Refining a minibinder against a DUF2536 domain-containing protein

The target is a DUF2536 domain-containing protein from Bacillales, and the binder is a minibinder of 89 residues.

Target sequence: MKEFTVCYTFDHEIITEKMIKELDVNKEDVEQEVVEMMERNKYFIVKNDQGNYIINSYLVRFVRIINERILVK
Starting binder sequence: GKLKGIEIYSFGGKLIHVFLEAEDYVYAFAIYKSKDPNAKVDFEKVEKLVREVAEEYIKKEKEIEEAVEKIVKELKEIGGIEIKVQKIN

The structures, and every gain, loss or null result below, are computational estimates; none was measured in the laboratory.

1. The first step made two changes to the starting design, which served as the first working design: L to D at position 15 and I to Q at position 88. Binder L15, on strand 2, packed against the target's D11 and R61; binder I88, on strand 4, packed against the target's T16 and I66. The pair ranked worse, and the starting design was kept. No reliable arrangement of the complex was predicted, so the new contacts cannot be described. One likely problem is that D15 would bring a negative charge close to the target's D11, which is also negative.

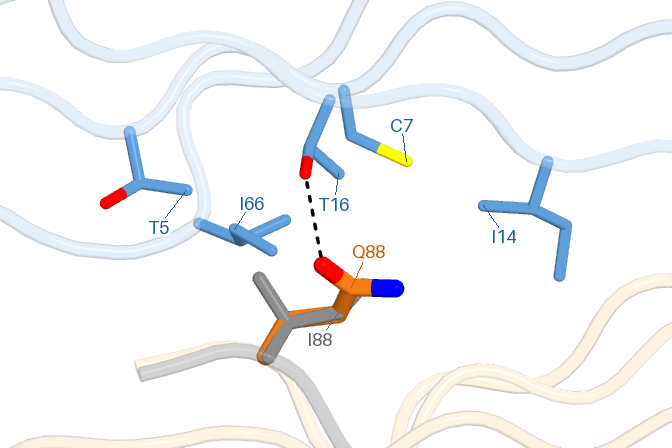
Close-up of I to Q at position 88, with the old side chain gray, the new one orange and the target's T5, C7, I14, T16 and I66 blue. Here and below, any dashes link polar atoms that lie close in one sampled model; the text goes by what most predictions agree on, which may be fewer bonds.

2. Next came E to R at position 7 and F to L at position 19. Binder E7, on strand 1, packed on the target's R64 and formed a salt bridge with it. Binder F19, on strand 2, lay against the target's C7, F62 and R64. This version scored below the working design, which stayed unchanged. Again the prediction gave no dependable pose. The charge reversal at position 7 probably did not help, since it sets R against the target's R64, but the loss of the F19 ring could matter as much.

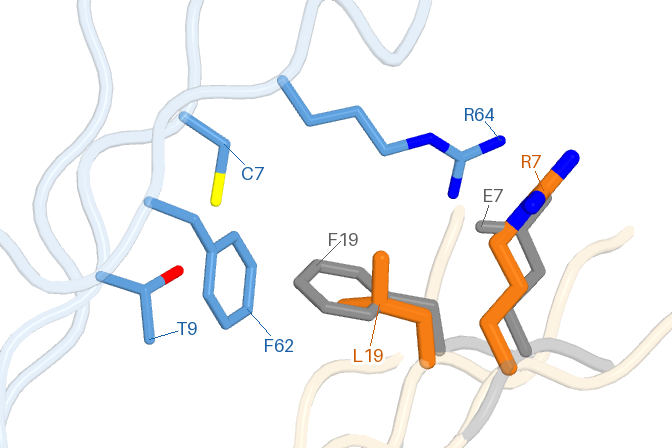
Close-up of F to L at position 19 and E to R at position 7, with the target's C7, T9, F62 and R64.

3. The same E to R change at position 7 was then paired with L to V at position 15. The residues replaced were again E7, with its salt bridge to the target's R64, and L15, packed on the target's D11 and R61. The result was about level with the working design, and the changes were not carried forward. R7 still packed on R64 despite the like charges, while V15 kept D11 but lost R61, as might be expected of a smaller side chain. The contacts do not show why losing the salt bridge cost so little here.

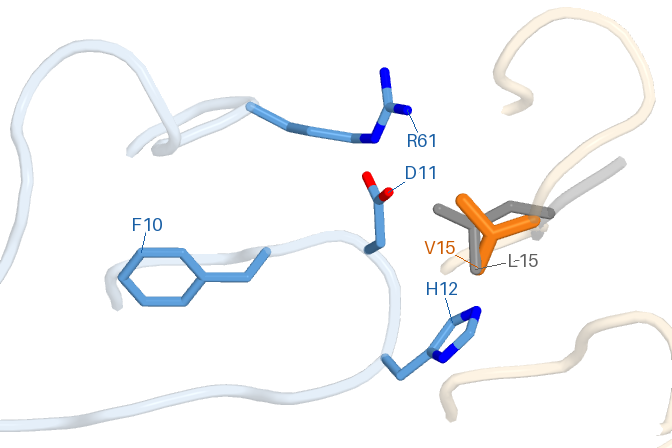
Close-up of L to V at position 15, with the target's F10, D11, H12 and R61.

4. This step combined D to I at position 24 with Y to Q at position 32. D24 sits in a loop, where its backbone hydrogen-bonded to the target's N67 and R69. Y32, on strand 3, packed on the target's H12. The pair was expected to reduce affinity, and the working design stood. No trustworthy pose came out, so neither change can be blamed on its own. Q lacks the aromatic ring that Y32 had laid against H12, which may be part of the cost.

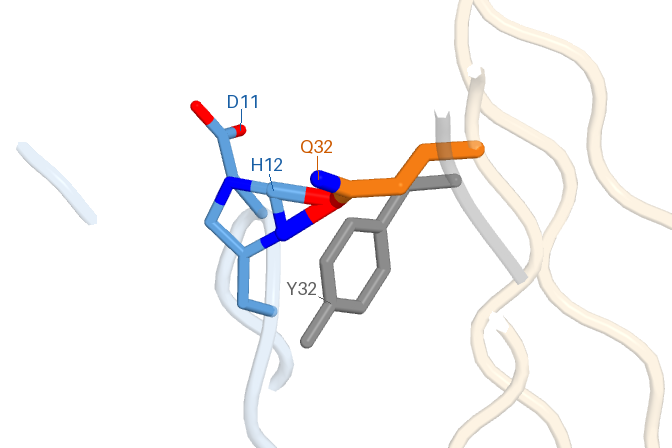
Close-up of Y to Q at position 32, with the target's D11 and H12.

5. Position 7 was changed from E to H, and position 19 from F to M. In the working design, E7 paired with the target's R64, and F19 covered the target's C7, F62 and R64. The outcome was a near tie, and the working design was retained. H7 packed on R64 and hydrogen-bonded to it, in place of the salt bridge. M19 held F62 and R64 but let go of C7, and the unchanged L15 lost its contact with R61. M is still a sizeable apolar side chain, which may be why the swap was tolerated.

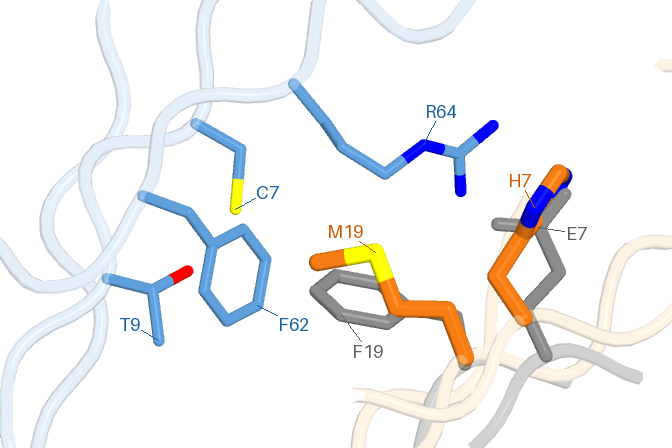
Close-up of F to M at position 19 and E to H at position 7, with the target's C7, T9, F62 and R64.

6. Two strand 2 residues became F: L at position 15 and E at position 21. L15 packed on the target's D11 and R61, while E21 formed a salt bridge with the target's R64. This version ranked better and became the new working design. F15 kept both of its predecessor's contacts, whereas F21 made only slight contact with R64 and I66. Elsewhere, K84 gained a salt bridge with the target's E13, but Y9 and F19 no longer packed on R64, and the D24 backbone lost its hydrogen bond to R69. A larger apolar surface along strand 2 may account for the gain, though the two changes were not separated.

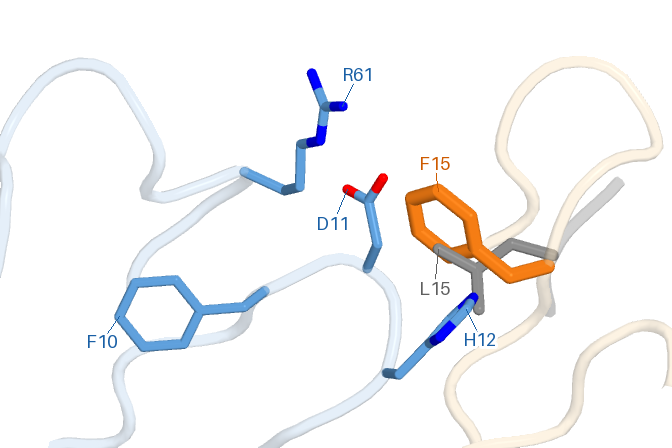
Close-up of L to F at position 15, with the target's F10, D11, H12 and R61.

7. The next changes were F to M at position 11 and I to L at position 88. F11, on strand 1, packed on the target's R61 and F62; I88 packed on the target's T16 and I66. Together they scored below the working design, which was left as it was. The predicted complex was too uncertain for contacts to be read. Both replacements are apolar, so polarity is not the issue; loss of the aromatic ring at position 11 is one possibility.

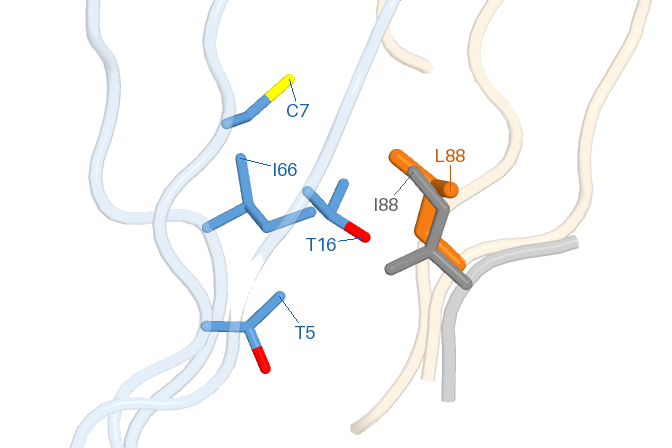
Close-up of I to L at position 88, with the target's T5, C7, T16 and I66.

8. Here F became I at position 15, and V became T at position 26. F15 packed on the target's D11 and R61, and V26, on strand 3, packed on the target's I66. The step made no real difference to the ranking, and neither change was adopted. I15 touched D11 but not R61, probably because it is smaller than F, while T26 kept its place against I66. F19 also lost its contact with the target's I14, and the D24 backbone lost its hydrogen bond to N67.

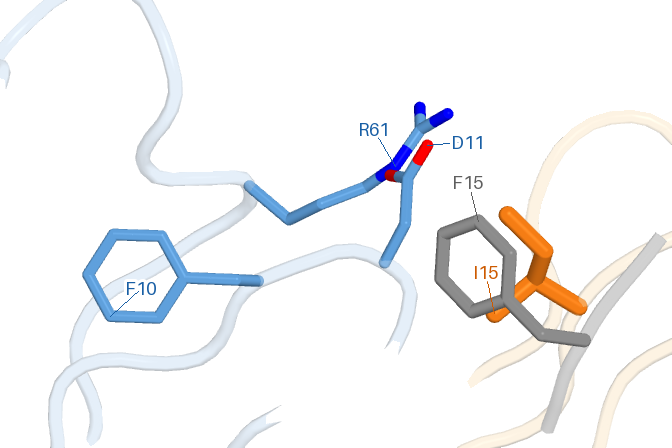
Close-up of F to I at position 15, with the target's F10, D11 and R61.

9. Position 32 went from Y to S, and position 89 from N to Y. Y32 packed on the target's H12; N89, at the chain's end, used its backbone to hydrogen-bond to the target's K18. The combination ranked worse, so the working design carried on. S32 hydrogen-bonded to H12 instead of packing on it, and the Y89 backbone bonded to both T5 and K18. Meanwhile F11 lost R61, and the K84 side chain lost its hydrogen bond to the backbone of H12. The small S probably could not replace the surface that Y had offered to H12.

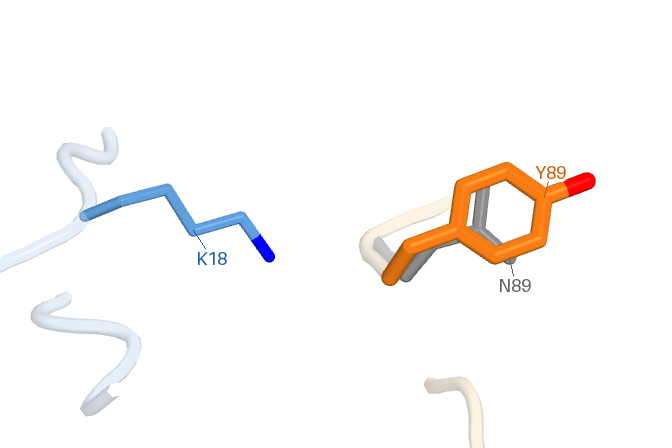
Close-up of N to Y at position 89, with the target's K18.

10. This step paired H to I at position 17 with A to N at position 30. H17, on strand 2, packed on the target's T9, I14 and F62, and its side chain hydrogen-bonded to the backbone of the target's F10. A30, on strand 3, packed on the target's H12. The new version ranked far better and replaced the working design. I17 packed on T9 and F62, while the N30 side chain took up a hydrogen bond to the F10 backbone and packed on H12, E13 and I14. F19 also regained R64. It may have helped that a polar side chain still served the F10 backbone while an apolar one faced T9 and F62, but the two changes were made together.

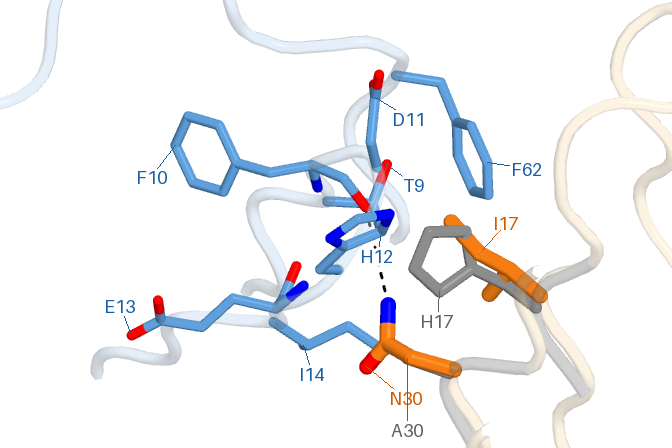
Close-up of H to I at position 17 and A to N at position 30, with the target's T9, F10, D11, H12, E13, I14 and F62.

11. F to V at position 19 was combined with D to I at position 24. By now F19 packed on the target's C7, I14, F62, R64 and I66, and the D24 backbone hydrogen-bonded to the target's N67. The pair ranked far worse and was dropped. No dependable pose was predicted. V is much smaller than F and could hardly cover the same group of target residues, a likely reason for at least part of the fall.

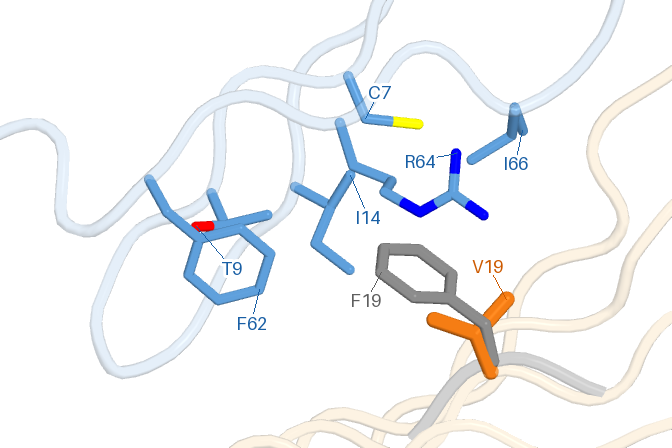
Close-up of F to V at position 19, the variant laid onto the earlier design's pose, with the target's C7, T9, I14, F62, R64 and I66.

12. Two residues were returned to their starting identities: F to E at position 21 and N to A at position 30. F21 packed on the target's I66. The N30 side chain hydrogen-bonded to the F10 backbone and packed on H12, E13 and I14. The result scored far below the working design, which was kept. The model settled on no clear arrangement. A has no polar group with which to replace N30's hydrogen bond, but the loss of F21 could also have contributed.

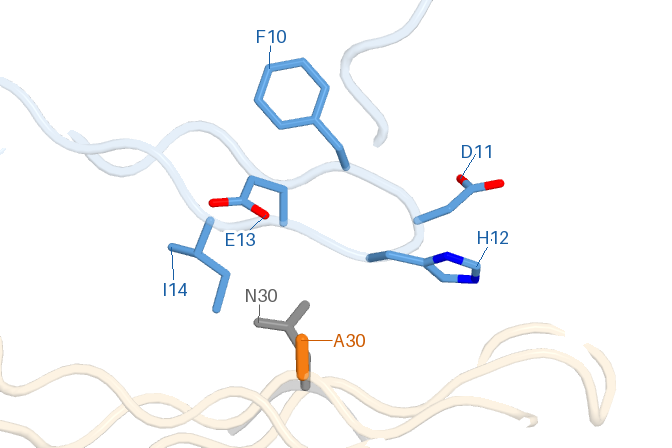
Close-up of N to A at position 30, with the target's F10, D11, H12, E13 and I14.

13. Y became M at position 9, and F became Y at position 21. Y9, on strand 1, packed on the target's F62, and F21 packed on the target's I66. These changes were expected to reduce affinity by a large margin, and the working design remained. M9 still packed on F62, but Y21 made only marginal contact with R64. The unchanged I17 lost F62, and F19 lost both I14 and F62. The added hydroxyl of Y21 may suit the apolar I66 poorly, though M9 could equally have disturbed its neighbors.

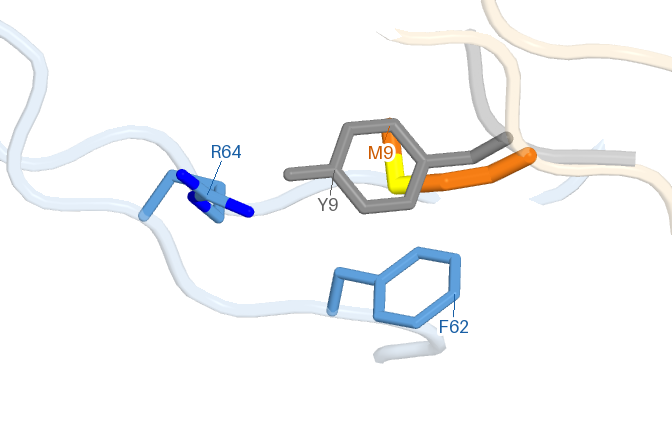
Close-up of Y to M at position 9, with the target's F62 and R64.

14. Position 9 was changed again, this time from Y to K, along with N to L at position 30. Y9 packed on the target's F62, while N30 held the F10 backbone through its side chain and packed on H12, E13 and I14. The pair ranked far worse and was not carried forward. The prediction offered no firm pose. L is bulkier than A but likewise cannot make N30's hydrogen bond, which is one plausible reason; K9 may have added its own cost.

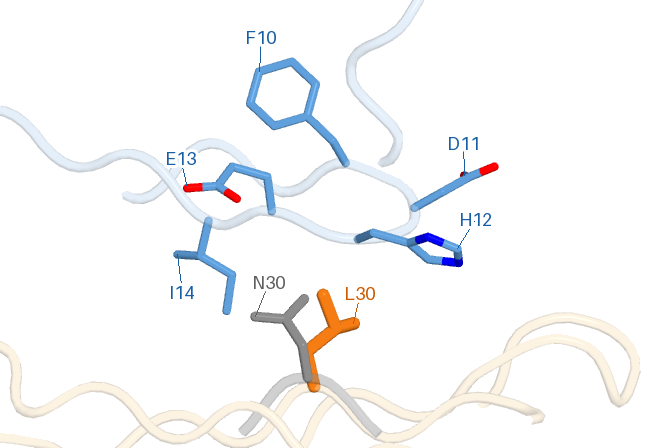
Close-up of N to L at position 30, with the target's F10, D11, H12, E13 and I14.

15. The changes here were E to M at position 7 and V to R at position 26. E7 formed a salt bridge with the target's R64, and V26 packed on the target's I66. This version scored far below the working design, which was retained. Its pose could not be predicted with any certainty. Placing a charged R where a small side chain had met the apolar I66 is a likely handicap, but M7 also gave up the salt bridge.

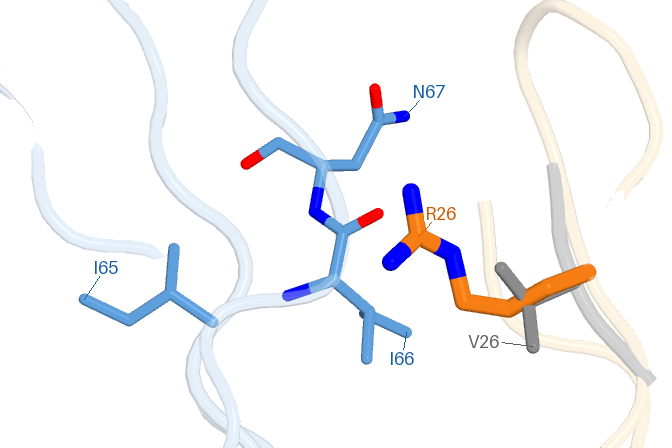
Close-up of V to R at position 26, the variant laid onto the earlier design's pose, with the target's I65, I66 and N67.

16. E to M at position 7 returned, now with N to R at position 89. E7 held its salt bridge to the target's R64, and the N89 backbone hydrogen-bonded to the target's K18. The outcome was again far worse, and the working design did not change. M7 packed on R64, Y9 gained a hydrogen bond to R64, and the R89 backbone kept its bond to K18. The salt bridge is the one clear loss, yet R and H had been tolerated at position 7 in earlier backgrounds, so it may not be the whole explanation.

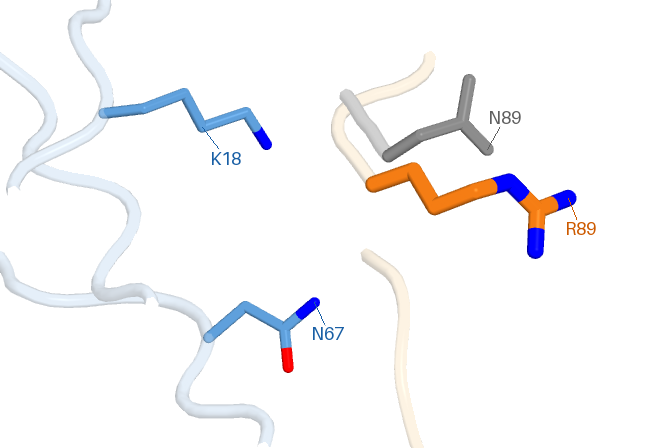
Close-up of N to R at position 89, with the target's K18 and N67.

17. This step paired E to D at position 7 with I to M at position 88. E7 formed the salt bridge with the target's R64, and I88 packed on the target's T16 and I66. The pair ranked far worse, and both changes were discarded. The modelled contacts give no hint of why: D7 kept the salt bridge, M88 packed on C7 and I14 as well as T16 and I66, Y9 gained a hydrogen bond to R64, and the N89 backbone gained one to T5.

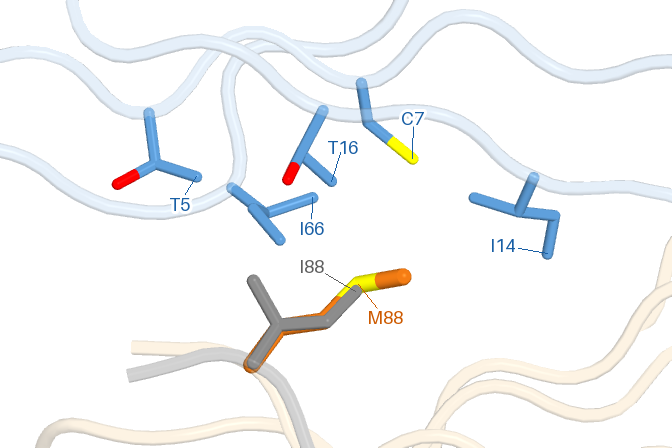
Close-up of I to M at position 88, with the target's T5, C7, I14, T16 and I66.

18. Three strand 3 residues changed together: V to T at position 26, Y to F at position 32 and K to P at position 33. V26 packed on the target's I66 and Y32 on the target's H12, while K33 had no lasting contact with the target. The trio ranked better and became the working design. T26 and F32 kept their predecessors' contacts, P33 still had none, and the D24 backbone regained a hydrogen bond to R69. F32 preserves the aromatic ring facing H12, but the contacts do not reveal which change brought the gain.

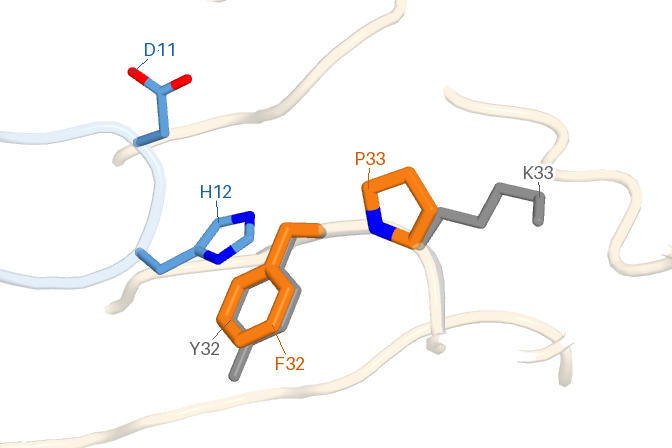
Close-up of Y to F at position 32 and K to P at position 33, with the target's D11 and H12.

That last version was the overall best, predicted to rank far better than the starting design. It carries F15, I17, F21, T26, N30, F32 and P33.

Final binder sequence: GKLKGIEIYSFGGKFIIVFLFAEDYTYAFNIFPSKDPNAKVDFEKVEKLVREVAEEYIKKEKEIEEAVEKIVKELKEIGGIEIKVQKIN

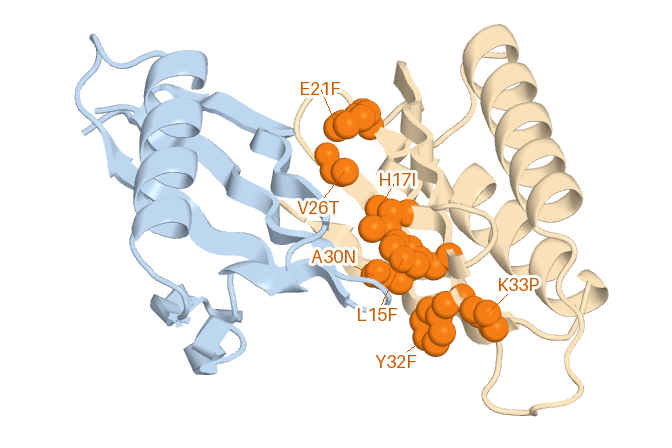
The whole final complex, with the target pale blue, the binder pale orange and the side chains that differ from the start shown as orange spheres.

What this target wants from a binder

The predictions favor an apolar, largely aromatic surface on strands 1 and 2. F19 is its center, packing on the target's C7, I14, F62, R64 and I66; M was tolerated there early on, while L and V appeared only in losing pairs. Y9 and F11 are best left aromatic, as every replacement tried came in a step that lost ground. At position 15, F is favored, V and I roughly held level, and D is best avoided beside the target's D11. I17 suits T9 and F62. F21 is preferred near I66, since both E and Y there accompanied large losses.

On strand 3, N30 appears valuable for its side-chain hydrogen bond to the F10 backbone; A and L, which cannot make it, both came with large losses. Position 32 wants an aromatic ring against H12, not Q or S. Position 26 accepts a small V or T against I66, but R is a poor prospect.

At the edges, keep E7 opposite R64. M and D there accompanied large losses, although R and H were tolerated in some earlier pairings, so the salt bridge alone does not settle the matter. Keep I88 too, since Q, L and M all fell in losing pairs. D24 and N89 are also safest unchanged, though their contacts run through the backbone and do not explain a side-chain preference. K84 and Q86, whose side chains hydrogen-bond to the backbones of H12 and I14, were never varied and are sensible to retain.

Most of these changes were tested in combination, so the advice on any single position remains provisional.